# Mutations at the interface of a minibinder and a PTS transporter subunit

The target is PTS system transporter subunit IIABC from Bacillota.

Target sequence: MKNKYEDVAQLIIDGLGGKDNIIDLTHCMTRLRFILKDEKKVNADKLKSIDKVVGVNSTSTQYQVIIGNEVGVVFNAIINKGINTTGDIKSDIKTKIKKIVF

Starting binder sequence: GPSYSFNLNVKFDSKDKKEIIKKVKKVMKIIKDQLEKYGIPADEVEKIILKEAEKNLVKQINFFVFEKYGLLVMTVEFEDGTLLEFDKIKKLN

Folding the sequences together gives this model.
Amino acid sequence: MKNKYEDVAQLIIDGLGGKDNIIDLTHCMTRLRFILKDEKKVNADKLKSIDKVVGVNSTSTQYQVIIGNEVGVVFNAIINKGINTTGDIKSDIKTKIKKIVF
Amino acid sequence: GPSYSFNLNVKFDSKDKKEIIKKVKKVMKIIKDQLEKYGIPADEVEKIILKEAEKNLVKQINFFVFEKYGLLVMTVEFEDGTLLEFDKIKKLN
Repeated sequence: MKNKYEDVAQLIIDGLGGKDNIIDLTHCMTRLRFILKDEKKVNADKLKSIDKVVGVNSTSTQYQVIIGNEVGVVFNAIINKGINTTGDIKSDIKTKIKKIVF
Repeated sequence: GPSYSFNLNVKFDSKDKKEIIKKVKKVMKIIKDQLEKYGIPADEVEKIILKEAEKNLVKQINFFVFEKYGLLVMTVEFEDGTLLEFDKIKKLN
């Protein structure tokens, strides 16, 4: 039986241009951080329409899908669909991310 | 309409350190009240950004407040790929 997070995960993957467009995924406290092959395949309006997706943000190295409190549950659902969460590129990017907690 | 209650997205196109510092301070003035509303000391955010700016060029600042979700999300991107992330989830209890 599928749960709602499995459906949300598939919709996010589709909105990002499909599984083959996703190189890597990490998350912070509020956001999923995607490394994509081609950002032009992203459908931002579709992503923003997905339940649990609060917003999106693009940087030069990452496409971010903002979830908020439930980011971990959504992250796990995406990982369960076979999206890569670890690699050499991910390791290098992690060393340049500085999270500031107040 | 948009899901955010406040949004500021600023791209930096200068390599002049004085211009970058001035623009960071201008951005901080604009977002100060939102940061303080979420319990984030704006002077500490500015200090952290300017410290990194001593060795990197600021490329972009993205700032979002999603009041409906009690969520504040800020990213400062530098030209070398360094990201500073400031996130806050406001508890309602």

The structures and binding effects described here, however plausible, are computed and have not been measured.

## The binder's strands and tail

Modelling of p.Lys59Arg with p.Asp87Gly places the design far below the starting binder, which remains the running best. Binder Asp87, in strand 4, originally hydrogen bonds to target Thr30 and forms a salt bridge with target Arg31, whereas Lys59, in strand 2, only grazes target Ser60. The variant cannot be placed reliably on the target. Loss of the carboxylate is the likelier cause, although this pair does not separate the two mutations.

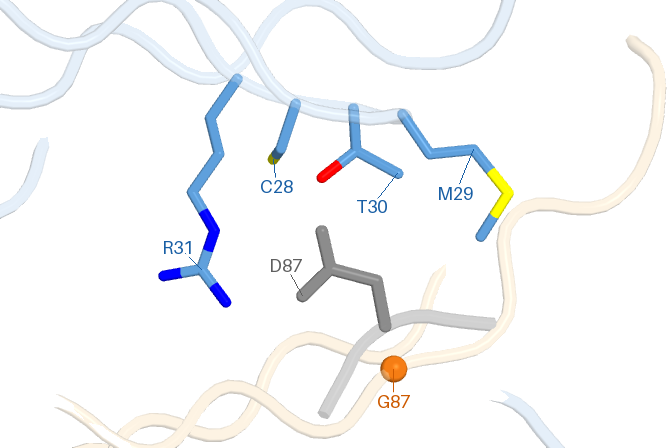
The p.Asp87Gly variant is overlaid on the earlier pose beside target Cys28, Met29, Thr30 and Arg31, with the old residue gray, the new one orange and the target blue. Each close-up shows one of several predicted models, with close polar atoms joined by dashes; the discussion ignores those that don't recur across predictions.

The design carrying p.Phe64Thr, p.Glu77Leu and p.Ile89Ser is predicted to bind less tightly than the running best. Beforehand, binder Phe64 (strand 2) rests on target Asn57, Glu77 (strand 3) hydrogen bonds to target Ser60, and Ile89 (strand 4) lies against target Thr30 and Asn69. Leucine cannot make those hydrogen bonds, and the two smaller residues offer less packing surface. With no dependable model of the complex, any of these could be responsible.

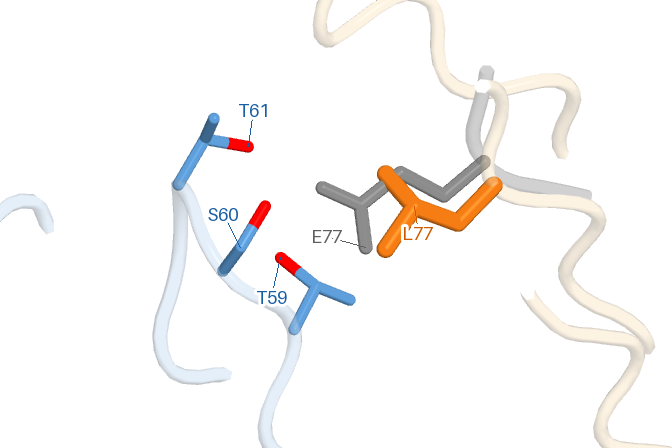
Mutation p.Glu77Leu is shown with target Thr59, Ser60 and Thr61.

The variant with p.Lys90Ile and p.Lys91Pro is expected to bind more avidly and becomes the running best. These binder positions, at the end of strand 4 and in the following loop, make no persistent target contact before or after, so contacts do not explain the gain. Proline may stiffen the tail, or removing positive charge may help near a lysine-rich target.

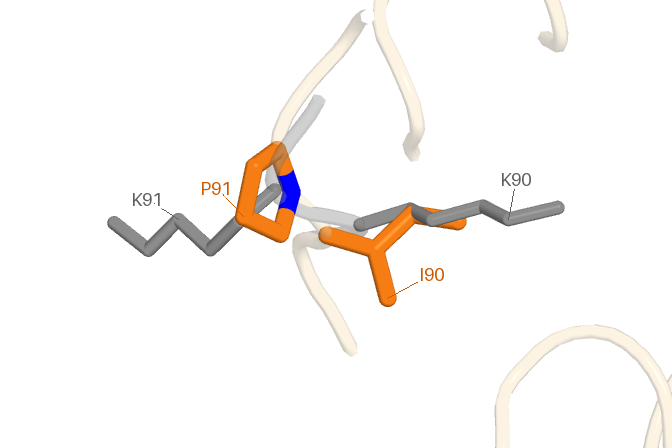
Mutations p.Lys90Ile and p.Lys91Pro are shown, with no target residue near enough to draw.

If the binder acquires p.Asn56Arg, p.Gln60Lys and p.Phe64Gln, the complex is predicted to be more stable, and all three are carried forward. In strand 2, Lys60 gains a hydrogen bond to the backbone of target Ser58, while Gln64 trades aromatic packing on target Asn57 for light contact with target Val56 and Ile66. Binder Arg56, in a loop, approaches the like charge of target Lys98. Elsewhere, binder Thr75 gains a hydrogen bond to target Asn57 and binder Glu85 a salt bridge to target Arg31, though binder Asp80 loses one to target Lys96. The added polar contacts may outweigh the costs, but no single mutation can be credited.

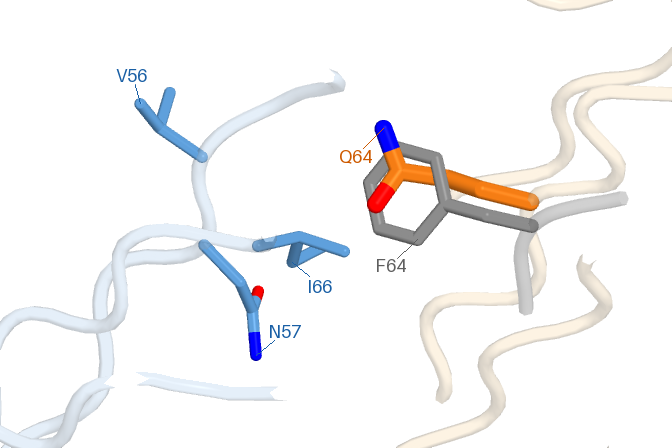
Mutation p.Phe64Gln is shown with target Val56, Asn57 and Ile66.

## Around target Phe102

Under p.Ile40Leu, predicted binding is preserved, and the running best is unchanged. Either side chain in this binder loop lies against target Phe102, as suits two aliphatic residues of equal size. Binder Lys88 loses its hydrogen bond to the backbone of that phenylalanine at no evident cost.

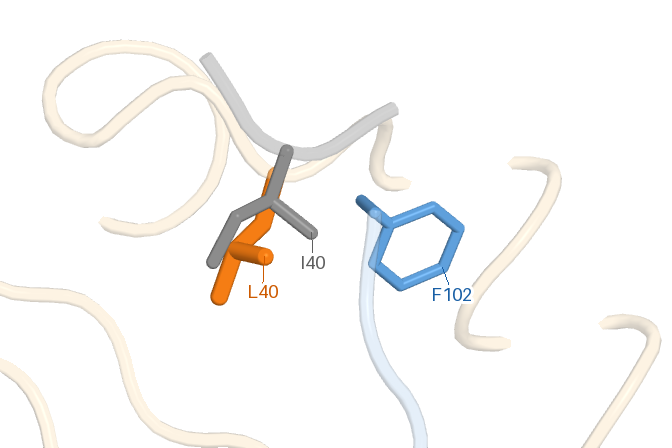
Mutation p.Ile40Leu is shown beside target Phe102.

With p.Glu44Leu and p.Lys60Ile on the binder, computed affinity roughly matches the running best, and neither is kept. Leu44, in helix 2, contacts target Phe102 as glutamate does. Ile60 gives up the hydrogen bond to target Ser58, while binder Glu77 gains packing against target Ser60. Either that bond contributes little or the changes offset each other.

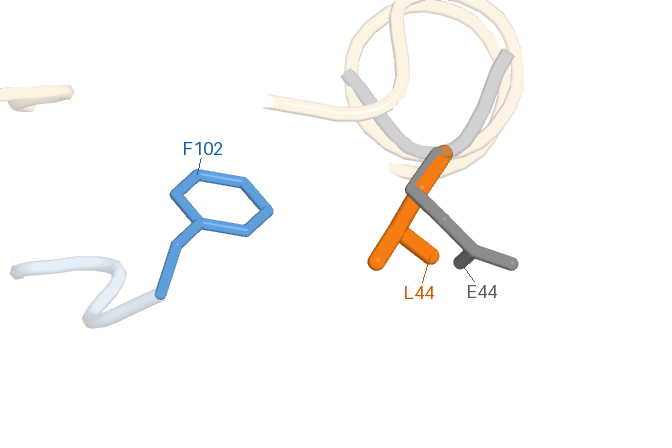
Mutation p.Glu44Leu is shown beside target Phe102.

Modelling of p.Arg56Glu, p.Phe86Arg and p.Asp87Thr places the design far below the running best, with no reliable bound arrangement. In the running best, binder Phe86, in strand 4, sits against target Ile100 and Phe102. Arginine would bring a charge into that nonpolar contact, and threonine at 87 cannot keep the salt bridge to target Arg31. These costs plausibly swamp any benefit from reversing the charge near target Lys98.

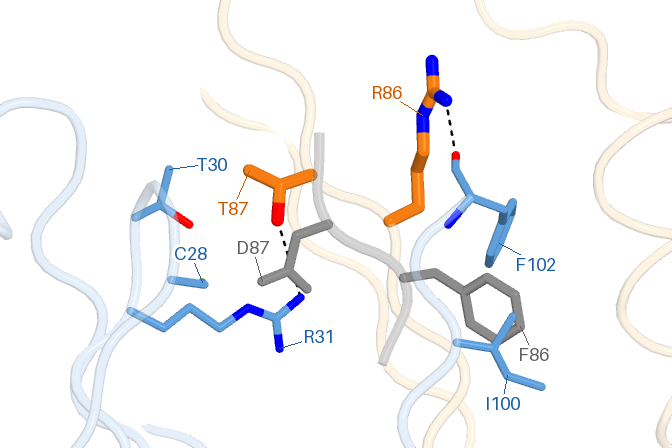
Mutations p.Asp87Thr and p.Phe86Arg are shown with target Cys28, Thr30, Arg31, Ile100 and Phe102.

The p.Ile40Trp design is predicted to bind less tightly than the running best. Tryptophan still reaches target Phe102, but binder Glu85 loses its salt bridge to target Arg31 and binder Ile89 its contact with target Gly68. Since leucine is tolerated here, the bulky indole probably shifts the binder, and new contacts elsewhere fail to compensate.

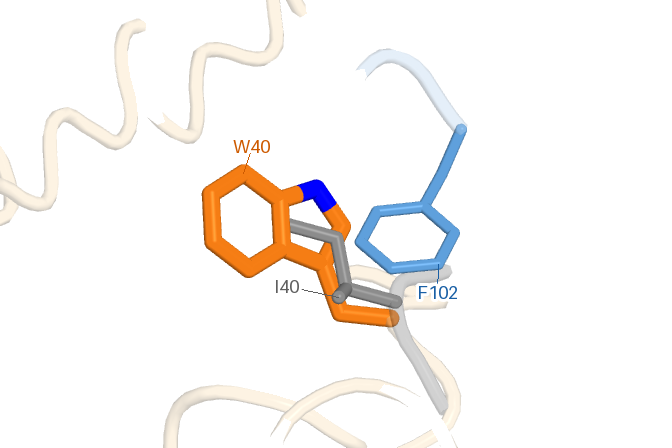
Mutation p.Ile40Trp is shown beside target Phe102.

## The strands facing target Arg31

The p.Val73Gln variant is expected to bind far less avidly than the running best. Like valine, glutamine at this strand 3 position contacts target Arg31 and Ile66. However, binder Asp87 and Ile89 lose their packing against target Thr30, and Asp87 gains backbone hydrogen bonds to target Ile100 and Phe102. A longer, polar side chain appears to fit poorly and to disturb the neighbouring strand.

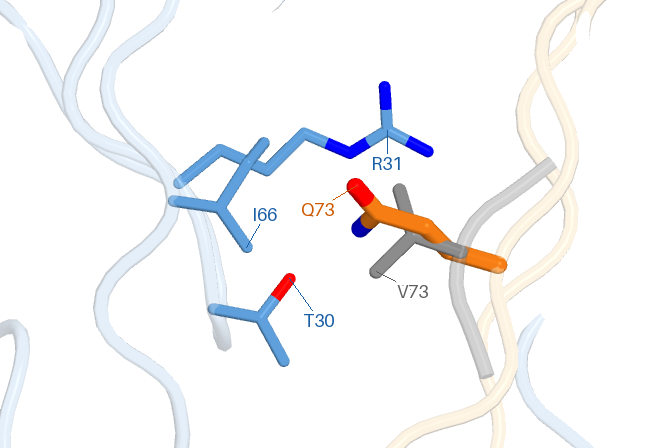
Mutation p.Val73Gln is shown with target Thr30, Arg31 and Ile66.

If the binder acquires p.Lys60Leu, p.Glu85His and p.Phe86Leu, the modelled complex is far less stable. Binder Glu85, in strand 4, forms salt bridges with target Arg31 and Arg33 and a hydrogen bond with target Gln64. Histidine keeps the backbone pairing with target Lys98 and Ile100 and hydrogen bonds to Arg33, but forms neither salt bridge. Binder Leu60 only brushes target Ser58, and Leu86 still meets target Ile100 and Phe102. The missing negative charge is a plausible cause, though it is not isolated.

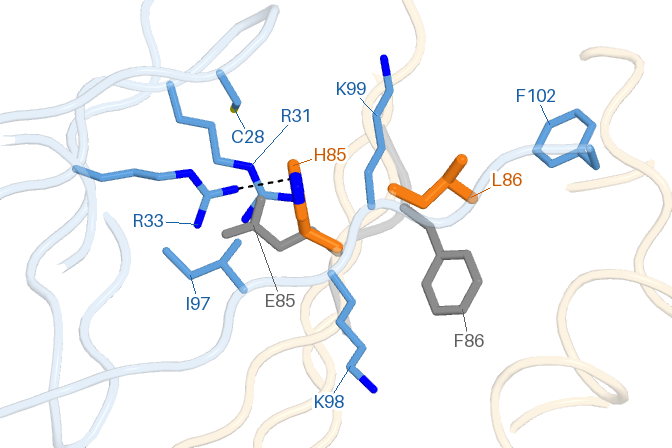
Mutations p.Glu85His and p.Phe86Leu are shown with target Cys28, Arg31, Arg33, Ile97, Lys98, Lys99 and Phe102.

Under p.Val73Phe, predicted binding is severely impaired. The ring keeps valine's contacts with target Arg31 and Ile66 and adds target Asn57, yet packing is lost between binder Phe66 and target Gly55, and between binder Asp87 and target Thr30. Because both a polar and a nonpolar replacement fare badly, size is the likely constraint at position 73.

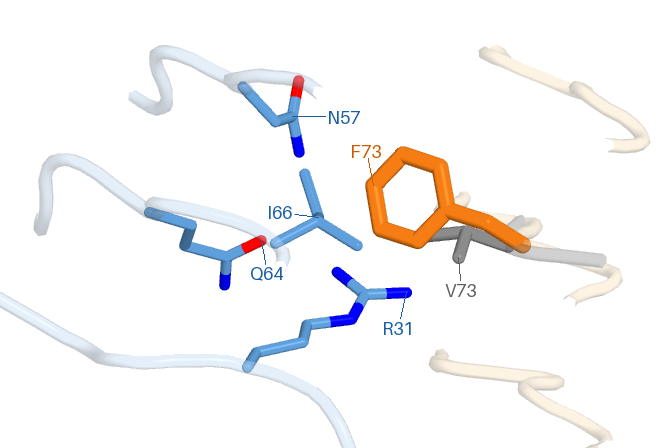
Mutation p.Val73Phe is shown with target Arg31, Asn57, Gln64 and Ile66.

With p.Phe86Leu alone, computed affinity increases, and this design becomes the running best. Leucine retains contact with target Ile100 and Phe102, and its backbone gains a hydrogen bond to target Arg31. Binder Thr82 and Leu84 now meet target Lys98 and Ile100, respectively, although binder Lys88 loses its bond to target Phe102. The smaller nonpolar residue may let strand 4 settle closer. This also points to p.Glu85His as the main liability in the earlier triple mutant.

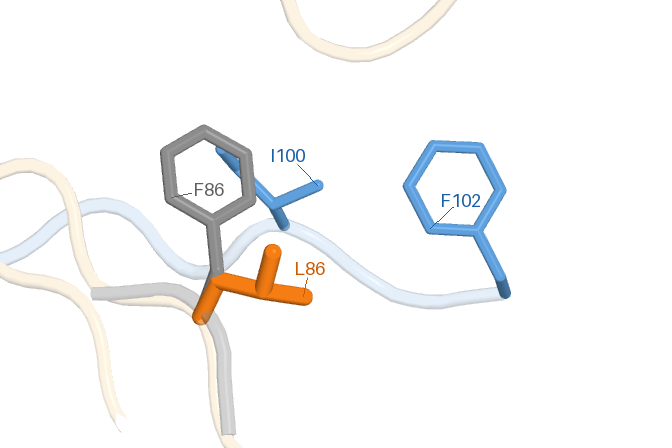
Mutation p.Phe86Leu is shown with target Ile100 and Phe102.

## The target segment from Lys96 to Phe102

Modelling of p.Val45Ile with p.Thr82Tyr places the design below the running best. Ile45, in helix 2, stays against target Phe102, and Tyr82, in strand 4, reaches target Lys96 as well as Lys98. Meanwhile, binder Glu52 loses packing against Lys98, and binder Gln64 loses a hydrogen bond to the backbone of target Val56. Either enlarged side chain could be crowding the interface.

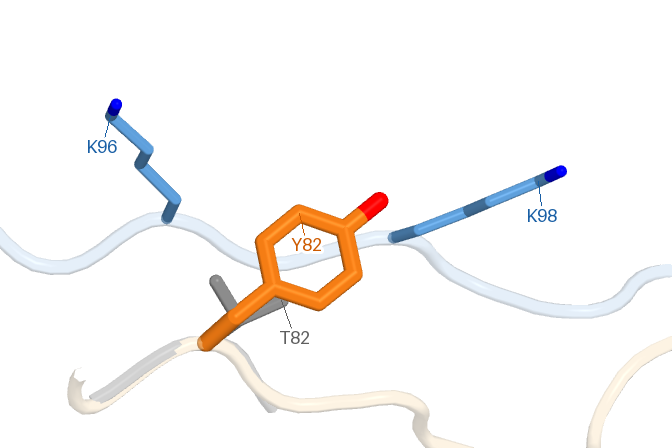
Mutation p.Thr82Tyr is shown with target Lys96 and Lys98.

The design carrying p.Arg56Trp, p.Gln64Val and p.Thr82Asp is predicted to bind about as tightly as the running best and is not adopted. Trp56 removes a positive charge near target Lys96 and Lys98, and Asp82 hydrogen bonds to the Lys96 backbone. Against this, Val64 loses the bond to target Val56, and binder Leu86 loses its bond to target Arg31. Gains and losses seem to cancel.

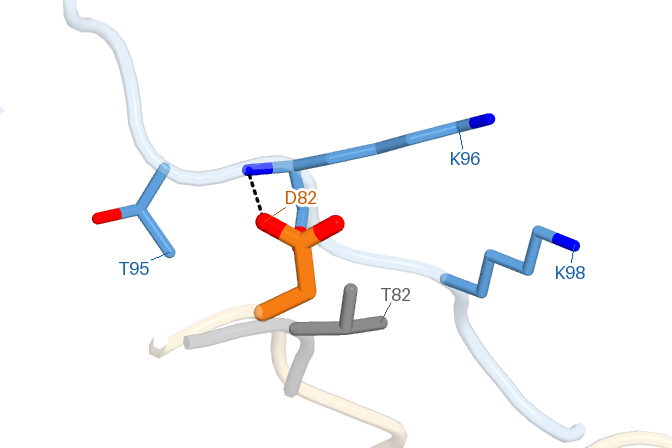
Mutation p.Thr82Asp is shown with target Thr95, Lys96 and Lys98.

The variant with p.Val45Arg, p.Ile48Val and p.Ile89Ala is expected to bind less avidly than the running best. In helix 2, Arg45 and Val48 still touch target Phe102 and Ile100, respectively, but binder Ile40 and Pro41 come away from Phe102. Alanine at 89 no longer reaches target Thr30, Gly68 or Asn69. Thinner nonpolar packing at both sites probably accounts for the decline.

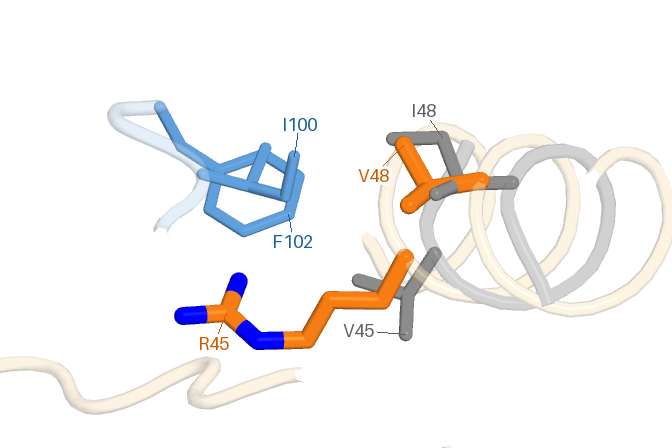
Mutations p.Ile48Val and p.Val45Arg are shown with target Ile100 and Phe102.

## Target Thr30, Arg31 and Arg33

If the binder acquires p.Asp87Gly alone, the complex is predicted to be far less stable. Glycine makes only marginal contact with target Thr30 and Arg31, losing aspartate's hydrogen bond and salt bridge, and binder Glu85 also loses its bridge to Arg31. The carboxylate appears to anchor this region, and glycine may also loosen the strand. This mutation could by itself explain the first design's result.

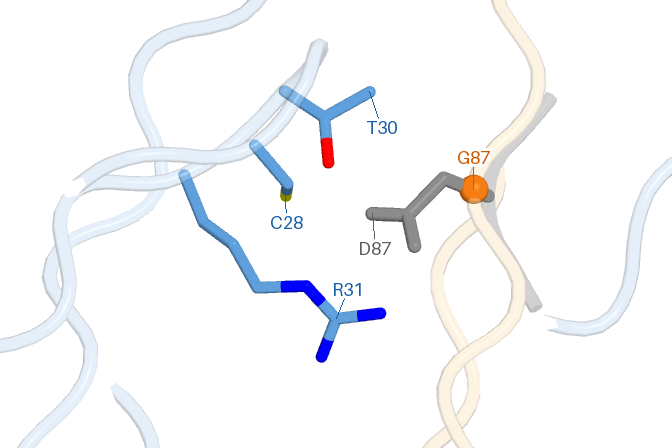
Mutation p.Asp87Gly is shown with target Cys28, Thr30 and Arg31.

Under p.Met74Arg, p.Glu85Leu and p.Ile89Asn, predicted binding is severely impaired, and no trustworthy complex emerges. Binder Met74, in strand 3, bonds to target Arg31 through its backbone, which arginine could in principle preserve. Leu85 cannot form salt bridges with target Arg31 and Arg33, and Asn89 makes a packing residue polar. The result fits a need for an acid at 85 without proving it.

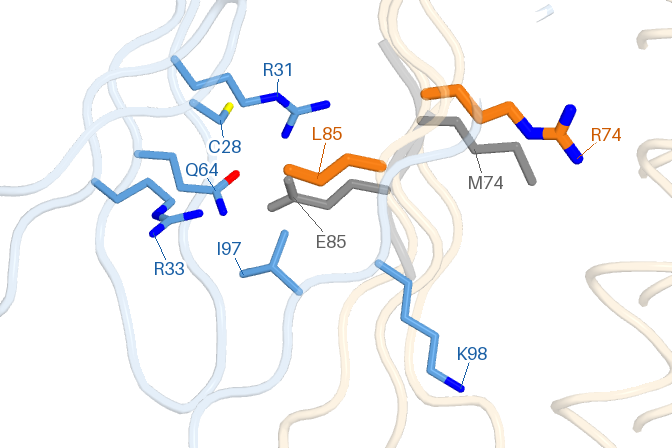
Mutations p.Glu85Leu and p.Met74Arg are shown with target Cys28, Arg31, Arg33, Gln64, Ile97 and Lys98.

## The interface as a whole

The best design carries p.Asn56Arg, p.Gln60Lys, p.Phe64Gln, p.Phe86Leu, p.Lys90Ile and p.Lys91Pro. It is predicted to bind far better than the starting binder, and its interface is modelled with confidence.

Final binder sequence: GPSYSFNLNVKFDSKDKKEIIKKVKKVMKIIKDQLEKYGIPADEVEKIILKEAEKRLVKKINFQVFEKYGLLVMTVEFEDGTLLELDKIIPLN

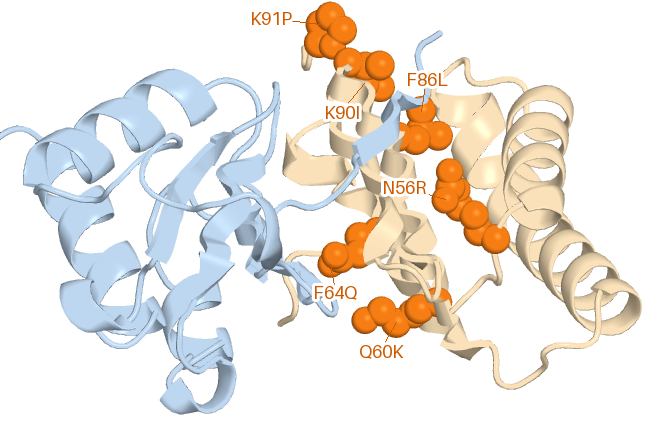
The final complex is shown with the target pale blue, the binder pale orange and the side chains that differ from the start as orange spheres.

The predictions favor a binder whose strand 4 pairs, through the backbones of Leu83 and Glu85, with target Lys96, Lys98 and Ile100, and presents acids to the target's arginines. The evidence is direct for binder Asp87, facing target Thr30 and Arg31. For binder Glu85, facing target Arg31 and Arg33, it rests on combined mutations.

They also favor moderately sized aliphatic residues on the binder: valine at 73 against target Ile66, leucine at 86 against target Ile100 and Phe102, isoleucine or leucine at 40, and probably isoleucine at 89. Binder positions 44, 56, 60 and 64 appear more permissive. The changes to avoid are removing either acid, enlarging position 73, placing a bulky ring at 40 and, less certainly, introducing arginine at 45 or 86 beside target Phe102.